Q: What is the target?

A: It is the lipopolysaccharide export system protein LptA from Oceanospirillaceae. The site is a largely strand-forming stretch of its chain, with a few nearby side chains. All structures and binding effects here are computed; none is measured.

Q: The sequences follow.

Target: MRNKILKGLALLLTLTSPILHALPDDQEKPIHITADTASINDKTGITTYKGKVVITQGSLLIEADYVDMYRGDEGVDKLIAKGAPAHFRQQPEINGAFSDAWGLHMVYMVNDQKLTITKQAKVVQAKDTFTGEKIIYDLDRSIVDAFGTNKGDPGESKGRVNMVIQPKKKGNTSQ

Starting minibinder, 64 residues: SPVDYEEVVRRLRAGEPVDLEISPEQFAALIDYLRHVPLSAVIEAPKGPDGDTRFVTIRRERAQ

Structure prediction before any mutation:
């Protein structure tokens, strides 16, 4: 009685797999990494890549001068990228718009699908542009939170948030 | 060609540097393997002439 009911329930759950949603399968793709050096620290579990770092996995692209990669039990947990600027790109949904981000310092929390960008932060999502001193980009929800500097003095214009939102066009004019 | 990870580890533990010619995919897999070994290492991988592979030198790193 017990085992047959559990097996039947598990089978029903597998029949509703979201595989038919055409979700991105970046994590199933080969990882390609180029860098001038890599350093493995077995005490911290951190691998550091330096020098013209390029990481790709499916639609995921990271370009930076320096990357710290934190690996956990099930793969990469966190990436810290630094550059002038560092660049991050991903296509969160199949056939969806690419998301591009730039900044001097980036933290990508893989399990949360959140990218935190500080210093000269810029995100381009479709045709919309967001800039600030800090941007938190939720890749799953396509939510951009942009922030100015907390150290802005009266009379300083640096660190303000900027948005460039394209006006909607009537009708579809895709050529 | 496949990378013999156990041989790489054996040589690094003996204090011998290891030289390989590998693809970016193999480079990532090597790093993943080595992170599960209690061994700190530095890998230098200057660009190779054909661009599809890298000439890699691996050295045991001094701990601390």
């Amino acid at each position: 009685m017990r085992n047959k009911i559990l097996k039947g329930l598990a089978l029903l759950l597998t029949l509703t797999s979201p595989i038919l949603h055409a979700l991105p399968d970046d994590q199933e793709k080969p990882i390609h990494i180029t860098a001038d050096t890599a350093s493995i620290n077995d005490k911290t579990g951190i691998t550091t890549y330096k020098g013209k770092v390029v990481i790709t996995q499916g639609s995921l692209l990271i370009e930076a001068d320096y990357v710290d990669m934190y690996r956990g039990d099930e793969g990469v947990d966190k990436l810290i990228a630094k550059g002038a600027p560092a660049h991050f790109r991903q296509q969160p949904e199949i056939n969806g718009a690419f998301s591009d981000a730039w900044g001097l310092h980036m933290v990508y929390m893989v399990n949360d699908q959140k990218l935190t960008i500080t210093k000269q932060a810029k995100v381009v999502q479709a045709k919309d542009t967001f800039t600030g001193e800090k941007i938190i980009y939720d890749l799953d929800r396509s939510i951009v939170d942009a922030f100015g500097t907390n150290k802005g003095d009266p009379g300083e214009s640096k660190g303000r948030v900027n948005m460039v939102i394209q006006p909607k066009k009537k009708g579809n004019t895709s050529q | 060609s496949p990378v013999d990870y156990e041989e790489v580890v054996r040589r690094l533990r003996a204090g011998e540097p290891v030289d390989l010619e590998i693809s970016p995919e193999q480079f990532a897999a090597l790093i993943d393997y080595l992170r599960h070994v209690p061994l700190s290492a530095v890998i230098e991988a200057p660009k190779g002439p054909d661009g599809d592979t890298r000439f890699v030198t691996i050295r045991r790193e001094r701990a601390q």

How do they meet?

A: The binder's second strand and flanking loops form backbone hydrogen bonds along target residues D36 to D42. Its second helix lies against target I33, I40, T47 and Y49, reaching R71.

Q: The first design is A41P. Binder A41, in the second strand, pairs its backbone with target I40. Does predicted binding drop?

A: Yes, it drops, and the complex has no reliable predicted arrangement. Proline lacks a backbone NH and fits strands poorly, so it probably disrupts the pairing.

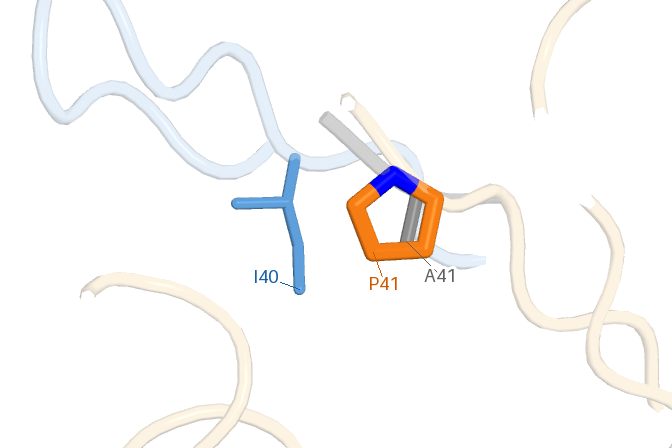
Binder substitution A41P beside target I40, with the old side chain gray, the new one orange and target residues blue. Here and below, any dashes link polar atoms that lie close in one sampled model; the text follows the consensus of the predictions, so the two can differ.

Q: Binder S40, in the preceding loop, hydrogen-bonds to the backbone and side chain of target D42. With S40D, is predicted binding stronger or weaker?

A: Weaker, and the binder's placement becomes uncertain. Aspartate likely costs a hydrogen-bond donor while setting negative charge beside the acidic D42.

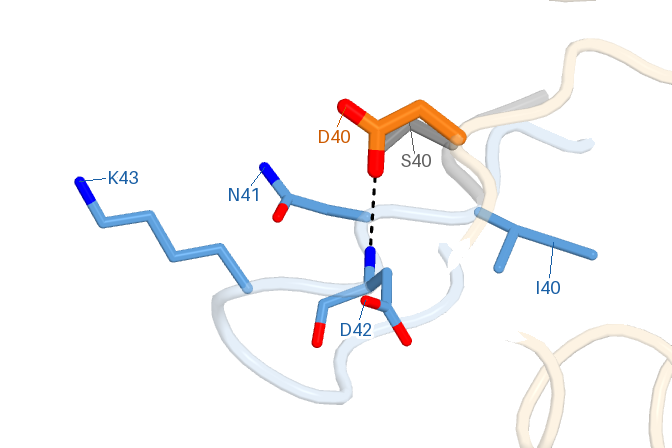
S40D with target I40, N41, D42 and K43.

Q: Binder L39, in the same loop, hydrogen-bonds through its backbone to target D42. How does L39N affect predicted affinity?

A: It decreases sharply, leaving no dependable model of the complex. Asparagine could make that backbone bond too, so the contacts don't explain this. Perhaps the loop needs a larger, less polar side chain to keep its shape.

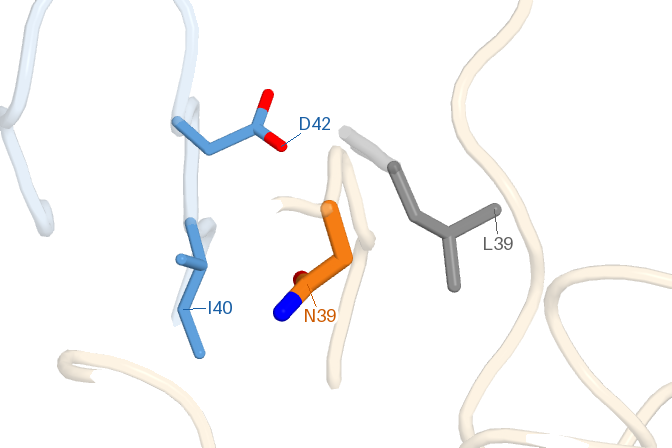
L39N with target I40 and D42.

Q: Binder A28, in the second helix, rests against target I31 and I33. True or false: A28S boosts predicted affinity.

A: True, it goes up, and this becomes the best design so far. S28 hydrogen-bonds to the backbone of target I33, and binder F27 gains contact with target T34. Serine probably suits the spot by staying small while offering a hydroxyl to the exposed backbone.

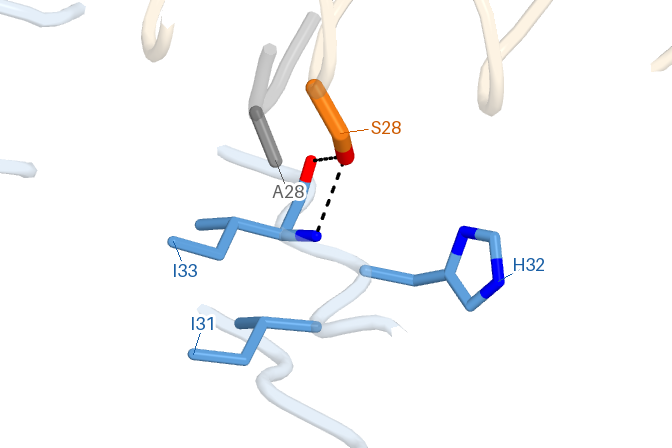
A28S with target I31, H32 and I33.

Q: Next come V3I, S28A and A41L together. Binder V3, in a loop, has no lasting target contact, S28 bonds to target I33, and A41 pairs with target I40. Is predicted binding unchanged?

A: No, it goes down, so S28 stays. Binder I3 makes no lasting contact either, and L41 keeps the pairing. A28 touches target H32 and I33 without the hydrogen bond, and binder L34 leaves target I40. Undoing the earlier gain at 28 is a plausible cause, though the substitutions aren't separated.

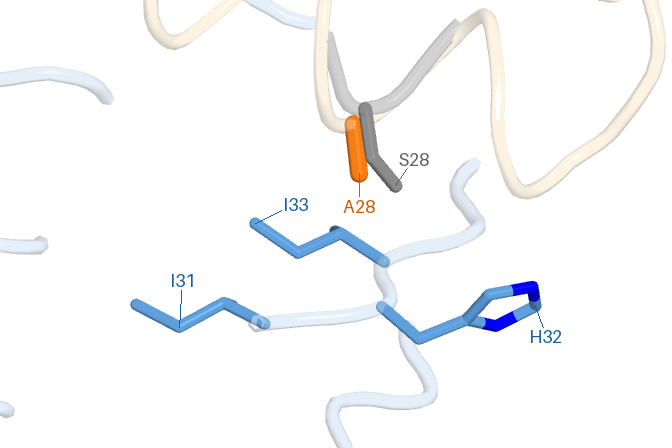
S28A with target I31, H32 and I33.

Q: Binder I43, in the second strand, pairs with target A38 and nestles against A38 and I40. Is the I43V variant predicted to bind more tightly than the best design so far?

A: No, binding is essentially unchanged, and isoleucine stays. Valine keeps the backbone bond but loses the side-chain packing. Being nonpolar and branched near the backbone, it probably supports the strand equally well.

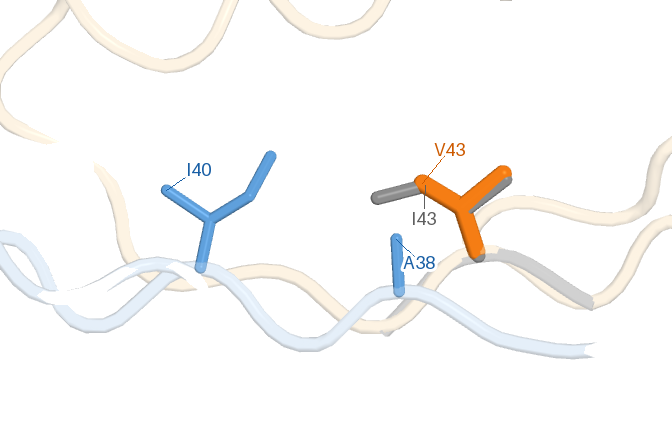
I43V with target A38 and I40.

Q: Binder A45, in the loop after that strand, pairs its backbone with target D36. Does predicted binding drop with A45M?

A: Yes, it drops. Methionine keeps that bond and reaches target T34, but binder I43 stops packing against target A38. The extra bulk may disturb the neighboring fit more than its new contact repays.

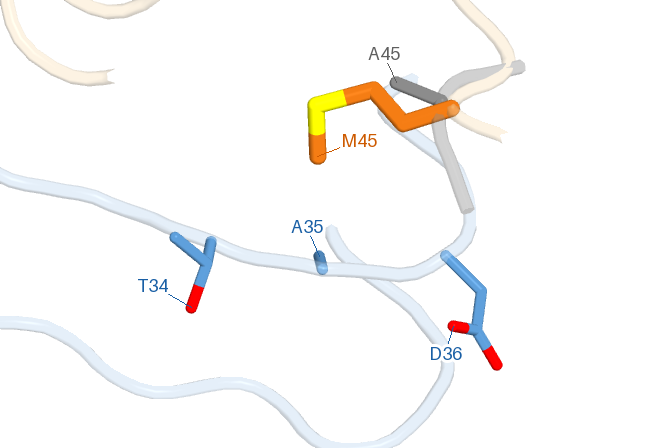
A45M with target T34, A35 and D36.

Q: I43E returns to the binder isoleucine lying against target A38 and I40. Is predicted binding stronger or weaker?

A: Much weaker, with no trustworthy placement of the binder. Glutamate would put a charge against nonpolar side chains, probably shedding water with nothing to compensate.

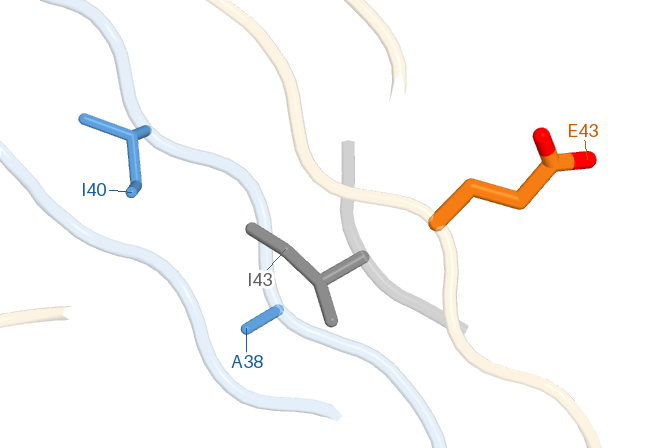
I43E laid onto the earlier design's pose, with target A38 and I40.

Q: I43N puts an uncharged amide at that same contact with target A38 and I40. What is the expected effect on affinity?

A: It decreases steeply, and again the binding arrangement is uncertain. Charge alone therefore seems not to be the problem. Valine is tolerated while glutamate and asparagine are not, suggesting a need for a nonpolar residue that favors strands.

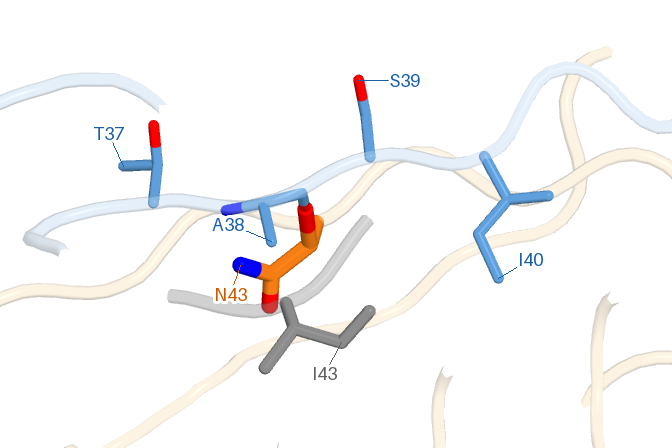
I43N with target T37, A38, S39 and I40.

Q: Binder I31, in the second helix, now touches target A38 and Y49. True or false: I31V raises predicted affinity.

A: True, it rises, and V31 joins S28 in the best design so far. Valine keeps those contacts and adds target I40. Binder S28 also gains contact with target H32, and binder R35 with target M69. The shorter side chain may let the helix settle more snugly.

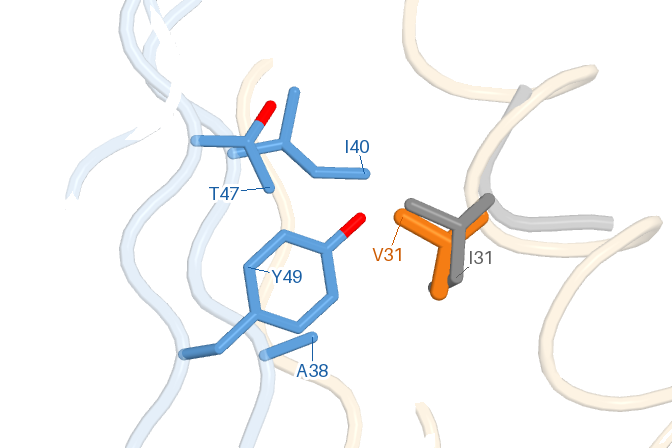
I31V with target A38, I40, T47 and Y49.

Q: Binder A41 still meets target I40 only through backbone pairing. Does A41F leave predicted binding unchanged?

A: No, it goes up, and F41 is carried forward. The pairing remains, and the ring now lies against target I40. Binder S28 gains packing with target I33, while binder L34 loses touch with I40. The ring probably helps by covering that nonpolar side chain, a contact leucine does not make in its design.

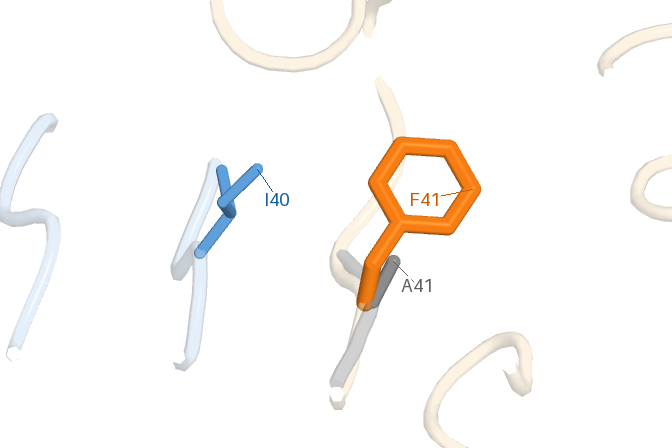
A41F with target I40.

Q: Binder R35, in the second helix, touches target I40, T47 and M69, close to the like-charged target R71. Is R35E predicted to bind more tightly than the best design so far?

A: No, binding is about the same, so the substitution isn't adopted here. Glutamate touches target I40 and R71, forming a salt bridge with R71 and a hydrogen bond to T47. However, the contact with M69 goes, as does binder S28's packing on target I33. These losses, or the cost of drawing charges out of water, may cancel the gain.

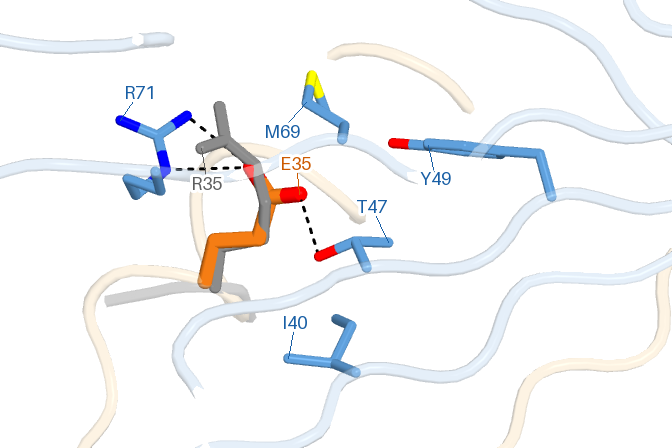
R35E with target I40, T47, Y49, M69 and R71.

Q: Now take D32Q, R35E and L39Y together. Binder D32, in the second helix, has no persistent target contact at this stage, R35 sits near target R71, and L39 only grazes target I40 and D42. Does predicted binding drop?

A: No, it climbs, and all three enter the best design so far. Q32 hydrogen-bonds to the backbone of target I31. E35 again bridges to target R71 and bonds to T47, while Y39 only brushes target I40 and D42. Since R35E alone makes little difference, the gain presumably involves one or both of the others. Glutamine's new bond is a candidate, but no design isolates it.

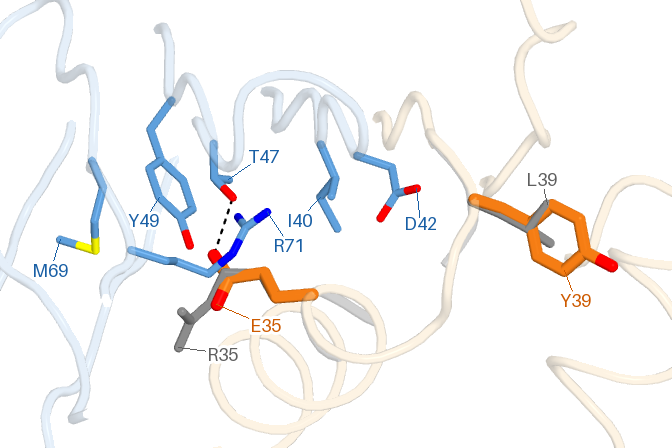
R35E and L39Y with target I40, D42, T47, Y49, M69 and R71.

Q: Consider V42L, A45S and Q64N. Binder V42, in the second strand, skims target A38 and S39, A45 pairs with target D36, and the terminal Q64 bonds through its backbone to target K43. Is predicted binding stronger or weaker?

A: Weaker, so none is kept. L42 still makes only glancing contact and S45 keeps the pairing, but N64 loses the hydrogen bond and merely grazes target N41 and K43. That loss could matter, as could leucine's lower preference for strands; the blame can't be assigned.

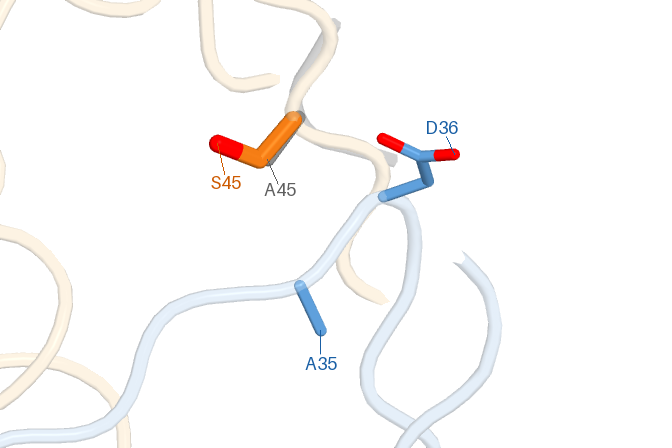
A45S with target A35 and D36.

Q: Take S28I, F41Y and R54M. Binder S28 touches target H32 and bonds to I33, and F41 pairs with and covers target I40. Binder R54, in the third strand, bonds to target A35's backbone and forms a salt bridge with D36. What happens to predicted affinity?

A: It decreases greatly. Binder I28 touches target I33 without a hydrogen bond, Y41 keeps only the pairing, and M54 trades its polar contacts for packing on target T34. Binder Q32 also loses its bond to target I31. Binder L34 regains target I40 and Y39 gains a backbone bond to target D42, but these apparently cannot offset the combined losses.

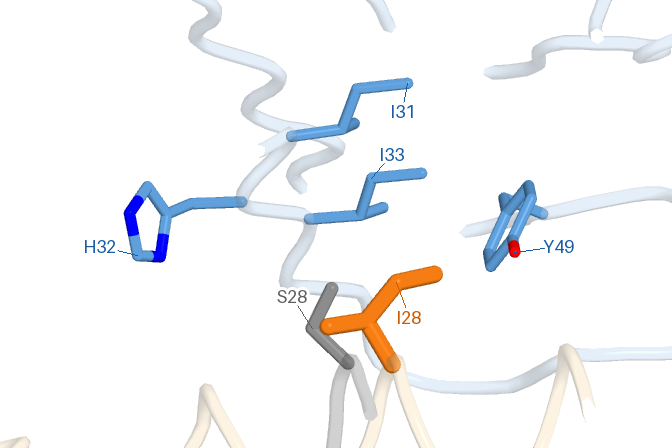
S28I with target I31, H32, I33 and Y49.

Q: Another design combines E25K, S40P and I43L. Binder E25, in the second helix, lightly touches target H32, S40 bonds to target D42's backbone, and I43 pairs with target A38 and lies against A38 and I40. True or false: these boost predicted affinity.

A: False; it falls a long way, and no convincing complex emerges. Proline removes the hydroxyl and constrains the loop, leucine may fit the strand less well, and lysine reverses a charge. Any of these could contribute.

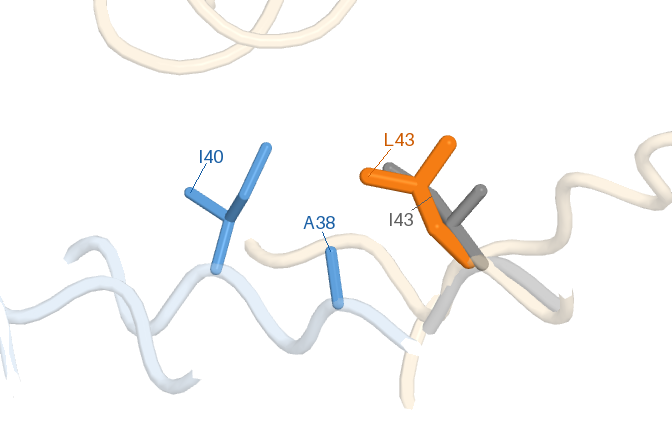
I43L laid onto the earlier design's pose, with target A38 and I40.

Q: Which design is best overall?

A: The one carrying A28S, I31V, D32Q, R35E, L39Y and A41F. Its interface is modelled with confidence, and it is predicted to bind far better than the starting design.

Its sequence: SPVDYEEVVRRLRAGEPVDLEISPEQFSALVQYLEHVPYSFVIEAPKGPDGDTRFVTIRRERAQ

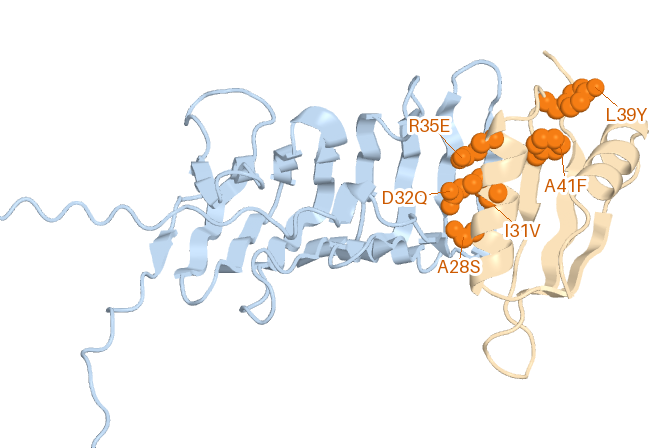
The whole final complex, with the target pale blue, the binder pale orange and side chains that differ from the start as orange spheres.

Q: What does this target want from a binder?

A: The predictions favor backbone pairing from binder positions 41, 43 and 45 to target I40, A38 and D36. Nonpolar side chains belong around target A38 and I40: phenylalanine at 41, isoleucine or valine at 43, and valine at 31, which also meets target Y49. Alanine is preferred at 45.

Around that core, they favor serines at binder 28 and 40, bonding to the backbones of target I33 and D42. The best design also has Q32 bonding to target I31, E35 facing target R71, Y39 in the loop and R54 reaching target A35 and D36, though no design shows an individual benefit from these.

They argue against proline in the paired strand, polar residues at 43, aspartate at 40, asparagine at 39 and methionine at 45. An added contact, even a salt bridge, need not improve predicted binding when others are lost.